# Fitting an antibody Fv to a lysine-rich methyltransferase surface

The site on this type 11 methyltransferase from Methanobacterium is mostly polar, with lysines, glutamates and amides spread over loops and helix ends. A binder must pair these groups well enough to repay the water it displaces, while finding little greasy surface to bury. All structures and binding effects here are predictions, and nothing has been measured.

Target: MFENRKLKKIKKLNKKAAKPEFKSDEILKSLKLHENDRIADIGCGGGYFTFKFSKNVGKNGIVYAVDMELECLDYVKDEAQKQGIKNIETVLAEDGSLELENGLSLVFLRNVFHHIEDPVNYFKHLKQFLAPDGRIVIIDYKKTKKINFVNLFGHYTPEDEILSVMENSGYLLSEKFNFLSSQSFILFKNE

Starting Fv: VH: EVKLEESGGGLVQPGGSMKLSCVASGITLSDYFMSWVRQSPEKGLEWVAEIFIKSHDYATHYAASVKGRFTISRDDSKSSVYLQMNNLRPEDTGIYYCTTWKRSEPGISYWGQGTSLTVSS VL: DIVLTQSPASLAVSLGQRATISCRASESVPDYGPNDLNWFQQRPGQPPKLLIYATSKLASGVPARFSGSGSGTDFSLNIHPMEEDDTAMYFCQQEYGKYTTFGGGTKLEIK

Folding the sequences together gives this model.
Amino acid sequence: MFENRKLKKIKKLNKKAAKPEFKSDEILKSLKLHENDRIADIGCGGGYFTFKFSKNVGKNGIVYAVDMELECLDYVKDEAQKQGIKNIETVLAEDGSLELENGLSLVFLRNVFHHIEDPVNYFKHLKQFLAPDGRIVIIDYKKTKKINFVNLFGHYTPEDEILSVMENSGYLLSEKFNFLSSQSFILFKNE
Amino acid sequence: EVKLEESGGGLVQPGGSMKLSCVASGITLSDYFMSWVRQSPEKGLEWVAEIFIKSHDYATHYAASVKGRFTISRDDSKSSVYLQMNNLRPEDTGIYYCTTWKRSEPGISYWGQGTSLTVSS
Amino acid sequence: DIVLTQSPASLAVSLGQRATISCRASESVPDYGPNDLNWFQQRPGQPPKLLIYATSKLASGVPARFSGSGSGTDFSLNIHPMEEDDTAMYFCQQEYGKYTTFGGGTKLEIK
């Protein structure tokens, strides 16, 4: 019974991520992924983007599925095994510490930025794991003028705050996309 | 020098069983995804089975033609991979190769010399 | 399962000339990301040897006269210039489907 409820929650996360308004295919196209990319999916949830990254980088690339919830990581691992996927590794994120493999070409944070307590130090710490041409991708809810669940419960980050934090963390704005109506979508590069 | 040595092939009647072994030297087998590939004049090269590494819980996969009859396994402490083959058919006849792969060496694929299996009455 | 169809089944090429072997897949490689299509050489009495991986990348120790190209469903192996030691069977292999499959092979020999 409890295992079935956890599984339903995780599948609901994936179903939500697949909704047309979040435009996952357009996001993936915008990232211009390459074979052999080394990607960290921070806050991977049920792996919706993890599996799409895995397919796009191919057998010789790798995707690190990172989450604080062990149940999410167990789900991702089980699904990867069922599908015969060799290029996904799960990483449990511990409080106050994030340890990744070196040489990441892309670090993907979707709906995670607003949960980070000390973001400047967080992103300074991440720099050591990036390849020289590595990129940080931030997608998060932005405040809208309409009353909705995101604005009411503060699960958003003003776009200028994202820009300020990343600049103070030693990153350069690479590209900003405006096709997501309710979310910021911004790419940053190292240096 | 890396070396993969298959053994255990031979002549067997239809419905019989056979176990193949592959012993690796010159590599740390636990780092490698392992596969069996067979070759016959009629069908050419055919992937048979694979077994993953520890971080993937040693997951296994099989070609449809052998699923339910063949079992791949590994013993990393003995640097060995096995293929248990049950209910053998004439179409299982061929040369069986074990092969290796790991992500950090994408341009390298080690193959053994193969072991011959003949399923005939 | 993805079916790979090689052509021609047999090919004879003069020393120093170009050999081209084609591989057609029953299902397309993804539009973006890597093309996990490989080429193997098998000389008489030997196991297959990896020549090309990811459509166009040379395997370790393979000379530059071998090259691979293609996308979607159509892939090619090129050998130029043709040398005596290139007499062999050549196989394409795909790894982008759930299960790995191989082409039927092309016999290449000196004319």
């Amino acid at each position: 019974m409890f295992e079935n409820r956890k599984l339903k929650k995780i599948k609901k996360l994936n179903k939500k991520a697949a909704k047309p308004e979040f435009k996952s295919d357009e996001i993936l196209k915008s990232l211009k992924l390459h074979e052999n990319d080394r990607i960290a999916d921070i806050g991977c949830g049920g792996g919706y983007f993890t599996f799409k990254f895995s397919k796009n980088v191919g057998k010789n690339g790798i995707v690190y599925a990172v989450d604080m919830e062990l149940e999410c990581l167990d789900y991702v691992k089980d699904e990867a095994q069922k599908q015969g996927i060799k290029n996904i590794e799960t990483v449990l994120a511990e409080d106050g510490s994030l340890e990744l493999e070196n040489g990441l070409s892309l670090v993907f944070l979707r709906n995670v930025f607003h949960h980070i307590e000390d973001p400047v130090n967080y992103f300074k710490h991440l720099k050591q794991f990036l390849a020289p041409d590595g990129r940080i991708v931030i997608i998060d809810y932005k405040k809208t003028k309409k009353i909705n669940f995101v604005n009411l419960f503060g699960h958003y980050t003003p776009e200028d705050e994202i820009l300020s934090v990343m600049e103070n963390s030693g990153y350069l704005l690479s590209e900003k996309f405006n096709f997501l109506s309710s979310q910021s979508f911004i790419l940053f590069k190292n240096e | 020098e890396v070396k993969l040595e298959e053994s255990g092939g031979g002549l067997v009647q239809p419905g019989g069983s056979m176990k193949l072994s592959c012993v690796a030297s010159g590599i740390t087998l636990s780092d490698y995804f392992m596969s069996w590939v067979r070759q016959s004049p009629e069908k050419g090269l055919e992937w048979v089975a694979e077994i993953f590494i520890k971080s993937h819980d040693y997951a296994t996969h099989y070609a449809a033609s052998v699923k339910g009859r063949f079992t791949i396994s590994r013993d990393d402490s003995k640097s060995s991979v096995y293929l248990q083959m049950n209910n053998l058919r004439p179409e299982d006849t061929g040369i069986y190769y074990c092969t290796t792969w790991k992500r950090s060496e994408p341009g390298i694929s080690y193959w053994g010399q193969g072991t011959s299996l003949t399923v005939s009455s | 399962d993805i079916v790979l169809t090689q052509s021609p089944a047999s090919l004879a090429v003069s020393l120093g000339q170009r050999a081209t072997i084609s591989c057609r897949a029953s299902e397309s490689v993804p539009d973006y990301g890597p093309n996990d299509l490989n080429w193997f050489q098998q000389r008489p009495g030997q196991p297959p040897k990896l020549l090309i991986y990811a459509t166009s990348k040379l395997a370790s120790g393979v000379p530059a006269r071998f090259s691979g190209s293609g996308s979607g469903t159509d892939f090619s192996l090129n050998i130029h210039p043709m040398e005596e030691d290139d007499t062999a069977m050549y196989f394409c292999q795909q790894e982008y489907g759930k299960y790995t499959t191989f082409g039927g092979g092309t016999k290449l020999e000196i004319k």

Heavy- and light-chain residues carry the prefixes H: and L:, and target residues have none. Numbering is sequential along each chain.

At the start, H:Phe33, H:Phe52 and H:Glu50 surround Lys86, while H:Asp57 pairs with Lys77. On the light chain, L:Glu95 pairs with Lys59 and L:Lys57 with Glu35. Each mutant is compared with the parent, the best design so far.

## 1. H:F33R

The mutant is far inferior by the score. H:Phe33 lies against Lys86, but with arginine the complex cannot be modelled reliably. A positive charge beside that lysine is a likely cause, along with the loss of an aromatic face for its hydrocarbon stem.

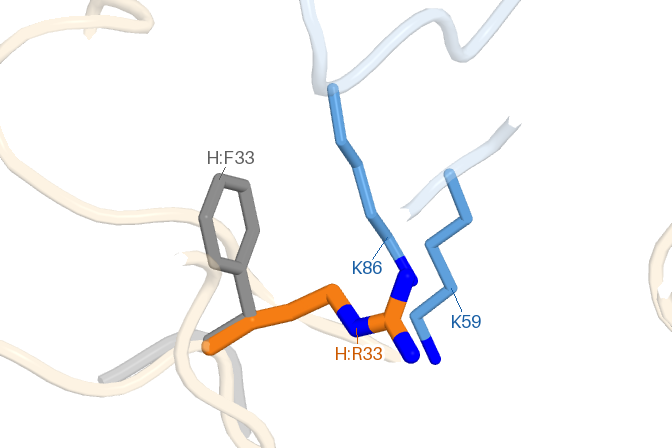
H:F33R overlaid on the parent's pose near Lys59 and Lys86, with the old side chain gray, the new one orange and target residues blue. In every panel, a dashed line is a polar contact in that particular model; the discussion ignores those that don't recur across predictions.

## 2. L:D36E

This mutant is expected to be a stronger binder and becomes the parent. Both acids in this CDR-L1 position hydrogen-bond to the Lys59 backbone. Elsewhere, H:Ser55 gains a hydrogen bond to Glu89 and L:Tyr32 meets Lys55. The extra methylene may let the Fv settle more favorably while keeping the original bond.

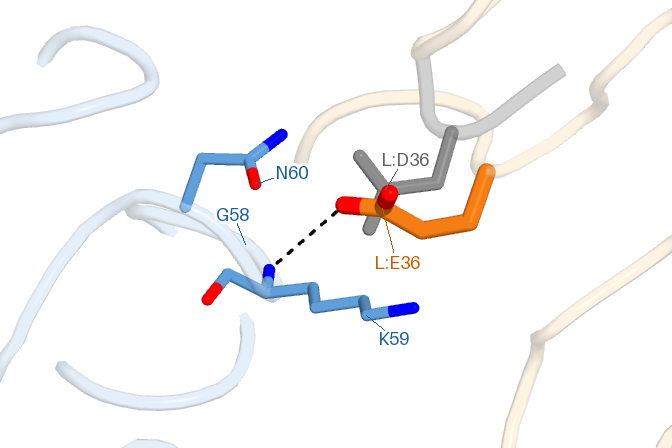
L:D36E beside Gly58, Lys59 and Asn60.

## 3. H:E50K+L:P34S

By the score, the pair is far inferior. The parent has a salt bridge from H:Glu50 to Lys86, and L:Pro34 rests against Glu35, Val57 and Gly58. The mutant has no trustworthy placement. Charge reversal beside Lys86 is a plausible culprit, but its effect cannot be separated from losing the proline.

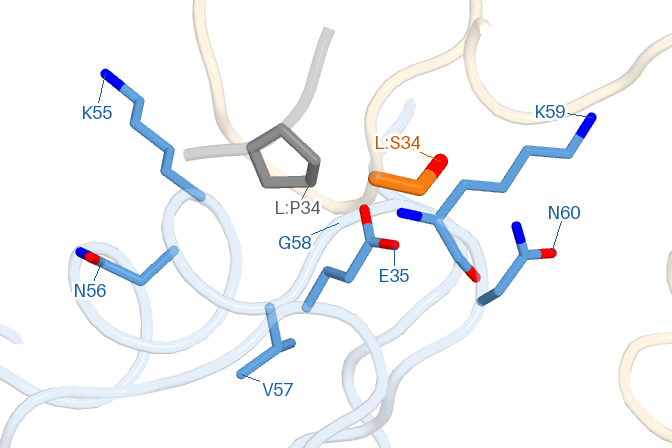
L:P34S overlaid on the parent's pose near Glu35, Val57 and Gly58.

## 4. L:A54I

The mutant is superior by the score and takes over as parent. In CDR-L2, alanine only grazes Asn60, whereas isoleucine reaches Glu35. L:Lys57 also closes against Glu35, and H:Arg103 against Gly61. The larger side chain probably fills spare room beside an existing salt bridge.

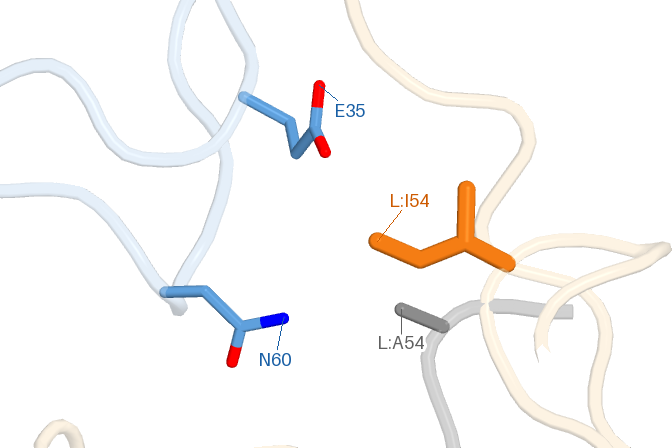
L:A54I with Glu35 and Asn60.

## 5. H:S55H

A weaker binder is expected, so serine stays. Its hydroxyl hydrogen-bonds to Glu89 from CDR-H2, while histidine merely touches that residue. The carboxylate seems better served by a small, well-placed donor than by added bulk.

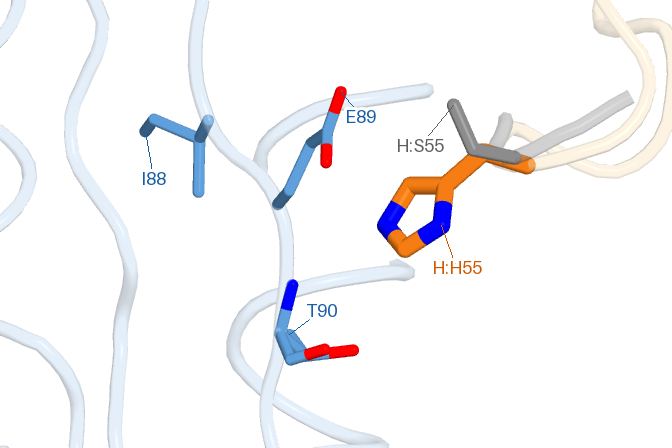
H:S55H near Ile88, Glu89 and Thr90.

## 6. H:P106L

The score ranks this mutant as inferior to the parent. Leucine keeps the CDR-H3 proline's contact with Asn60 and adds Asn36. H:Arg103 leaves Asn60 and Gly61 and forms a salt bridge with Glu89, while H:His61 loses Gly84. Proline may help shape the loop, though the contacts alone do not settle the cause.

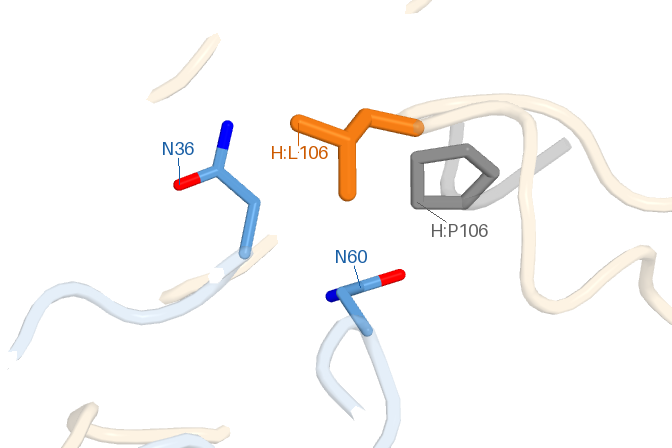
H:P106L beside Asn36 and Asn60.

## 7. L:G33L

This mutant is expected to bind more weakly and is set aside. Glycine only skims Lys55 and Asn56. Leucine presses against both, but neighboring L:Tyr32 loses Asn56, suggesting that a large side chain here crowds CDR-L1.

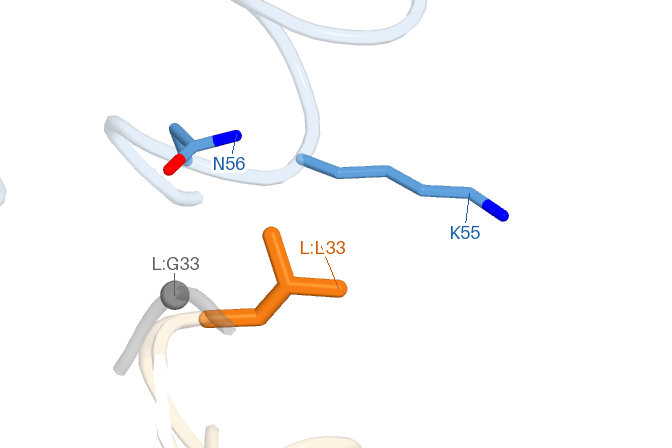
L:G33L with Lys55 and Asn56.

## 8. H:P106Q+L:P34F

Together these substitutions are far inferior by the score. H:Gln106 retains the Asn60 contact and adds a hydrogen bond to Asn36. L:Phe34 keeps Glu35 but gives up the proline's contacts with Val57 and Gly58. Either loop may suffer from losing its rigid ring, and the blame cannot be divided.

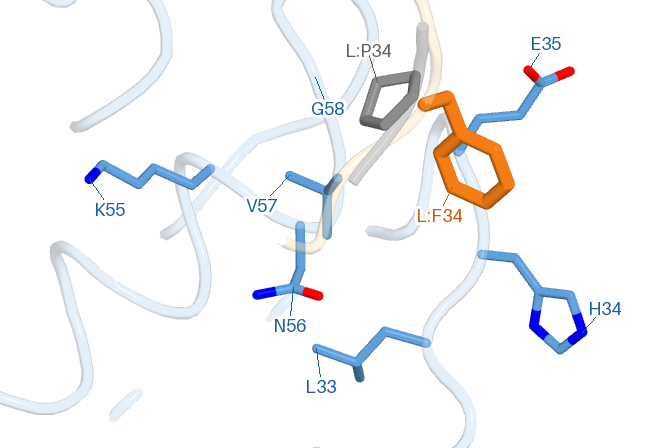
L:P34F near Glu35, Val57 and Gly58.

## 9. L:K57L

The expectation is a weaker binder, and the parent stands. Lysine lies along Glu35 and forms a salt bridge with it, whereas leucine only brushes Asn60. L:Ile54 picks up Asn60, and H:Arg103 loses Gly61. Leaving Glu35 without its countercharge is the simplest explanation.

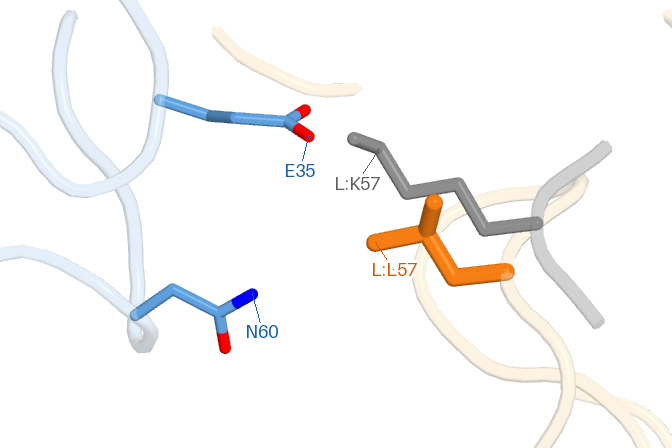
L:K57L with Glu35 and Asn60.

## 10. H:F52Y

Tyrosine is inferior by the score. The CDR-H2 phenylalanine covers Gly84, Ile85 and Lys86. Tyrosine adds a hydrogen bond to the Gly84 backbone but loses Ile85, so the new bond apparently does not repay the poorer fit of the ring.

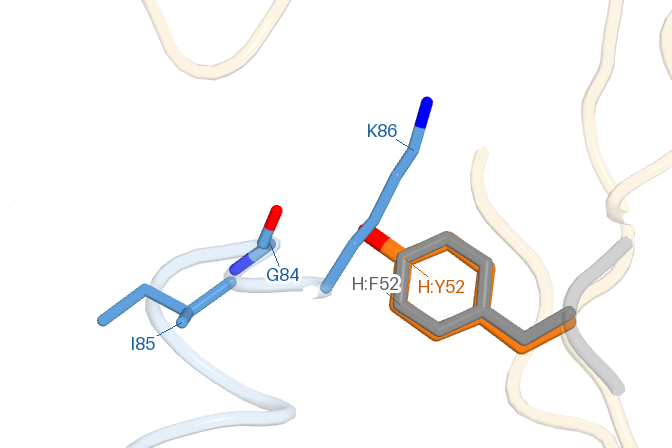
H:F52Y against Gly84, Ile85 and Lys86.

## 11. H:R103I

This mutant is expected to be a weaker binder than the parent. From CDR-H3, arginine contacts Asn60, Gly61, Ile62 and Asn87 and hydrogen-bonds to the backbones of Gly61 and Lys86. Isoleucine keeps only Ile62 and Asn87, and H:His61 loses Gly84. A short nonpolar side chain probably lacks the reach and donors to link these loops.

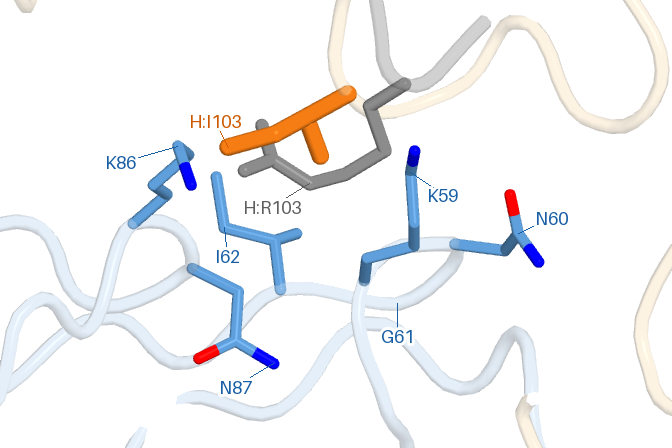
H:R103I among Asn60, Gly61, Ile62, Lys86 and Asn87.

## 12. H:F52V+L:E36S

A much weaker binder is expected from this pair. H:Val52 keeps Lys86 but reaches neither Gly84 nor Ile85. L:Ser36 loses the bond to the Lys59 backbone and finds no lasting partner. H:Glu50 makes closer contact with Lys86, yet both shortened side chains give up interactions, and either could drive the decline.

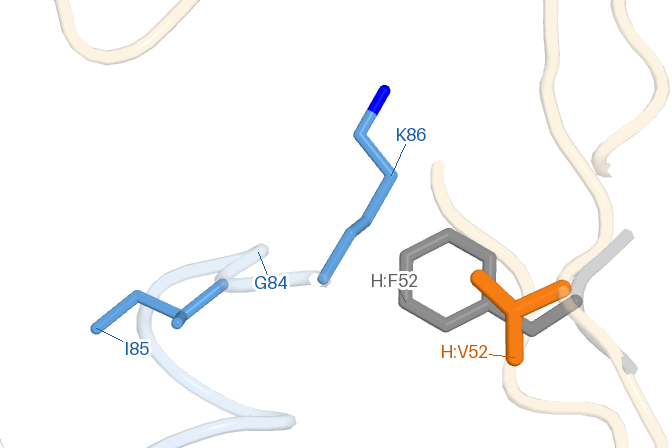
H:F52V beside Gly84, Ile85 and Lys86.

## 13. H:F33L+H:H56D

The score places this mutant far below the parent. H:Leu33 hardly reaches Lys86. H:His56 hydrogen-bonds to Gln81, Glu89 and the Lys86 backbone, whereas H:Asp56 merely grazes Ile88. H:Phe52 and H:His61 also lose Gly84, and H:Asp57 loses its bond to Gln81. Repulsion between aspartate and Glu89 may contribute, although neither substitution is tested alone.

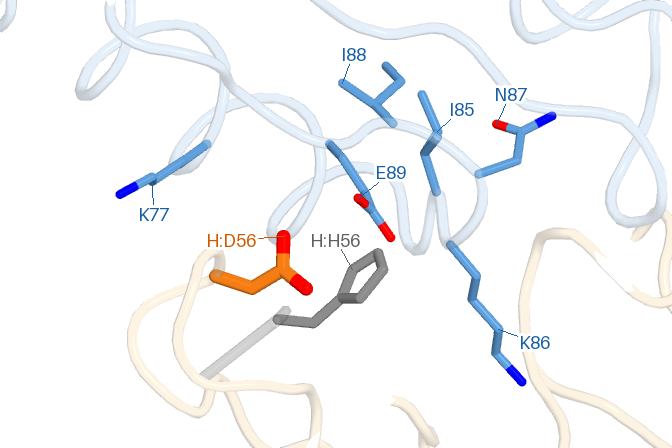
H:H56D near Lys86, Ile88 and Glu89.

## 14. L:Y53N

The mutant is about level by the score, so the parent is retained. The framework tyrosine scarcely meets Asn60, while asparagine hydrogen-bonds to it. H:Arg103 trades Asn60 and Gly61 for a salt bridge with Glu89, H:Ser104 bonds to Arg38, and H:His61 loses Gly84. These gains and losses appear to cancel.

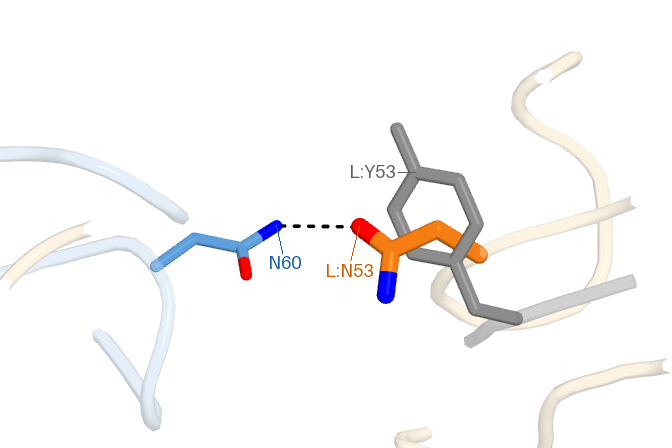
L:Y53N beside Asn60.

## 15. H:H56Q+L:G33A

This pair is expected to be a stronger binder and replaces the parent. H:Gln56 keeps the hydrogen bonds to Glu89 and the Lys86 backbone, as well as the one from its own backbone to Gln81. It gives up close packing with Lys86 but adds a bond to the Ile88 backbone. L:Ala33 only skims Lys55, with no Asn56 contact. An amide can both donate and accept hydrogen bonds, which may suit this exposed backbone, but neither substitution can be credited alone.

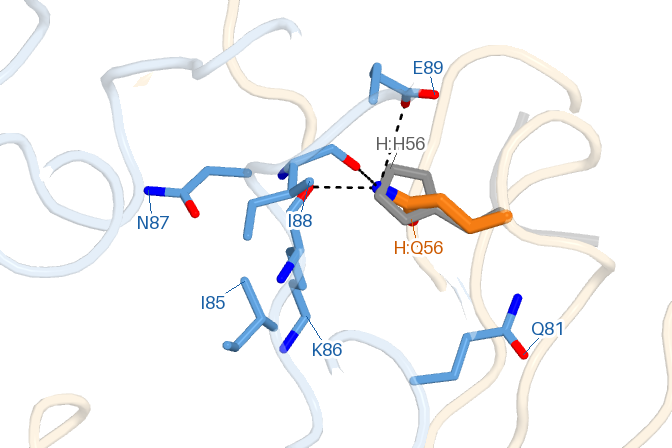
H:H56Q near Gln81, Lys86, Ile88 and Glu89.

## What the predictions favor

The best design carries H:H56Q+L:G33A+L:D36E+L:A54I. It is far superior to the start by the score, and its interface is predicted with confidence.

Final Fv: VH: EVKLEESGGGLVQPGGSMKLSCVASGITLSDYFMSWVRQSPEKGLEWVAEIFIKSQDYATHYAASVKGRFTISRDDSKSSVYLQMNNLRPEDTGIYYCTTWKRSEPGISYWGQGTSLTVSS VL: DIVLTQSPASLAVSLGQRATISCRASESVPDYAPNELNWFQQRPGQPPKLLIYITSKLASGVPARFSGSGSGTDFSLNIHPMEEDDTAMYFCQQEYGKYTTFGGGTKLEIK

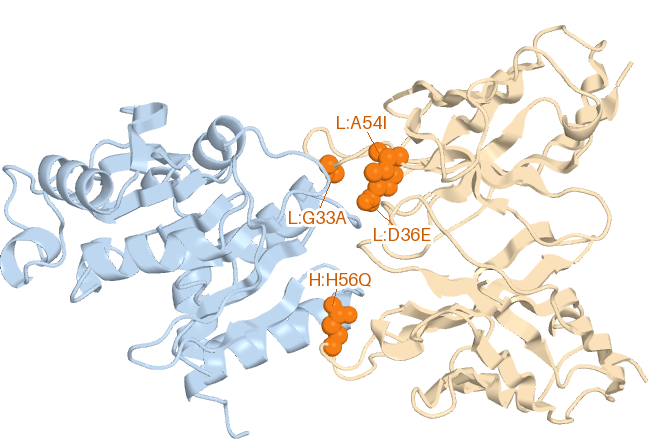
The final complex, with the target pale blue, the binder pale orange and side chains that differ from the start as orange spheres.

On the heavy chain, the predictions favor enclosing Lys86 with phenylalanines at H:33 and H:52 and an acid at H:50. Glu89 suits neutral hydrogen-bond donors, here H:Ser55 and H:Gln56, with the glutamine also reaching the target backbone. H:Arg103 supplies the length and donors to link Gly61 and Lys86, and H:Pro106 is best kept. H:Asp57 pairs with Lys77 and Gln81, though it is never varied.

On the light chain, Glu35 favors the charge of L:Lys57 with the nonpolar bulk of L:Ile54 alongside. Lys59 is held at its backbone by L:Glu36 and at its charge by the unvaried L:Glu95. The better designs keep L:Pro34 and a small residue at L:33.

The predictions argue against positive charge beside Lys86, bulk at H:55 or L:33, and nonpolar replacements for H:Arg103 or L:Lys57. With less certainty, since the evidence comes from paired substitutions, they also disfavor an acid at H:56 and a short side chain at L:36. An added contact or hydrogen bond appears to help only when the surrounding fit survives.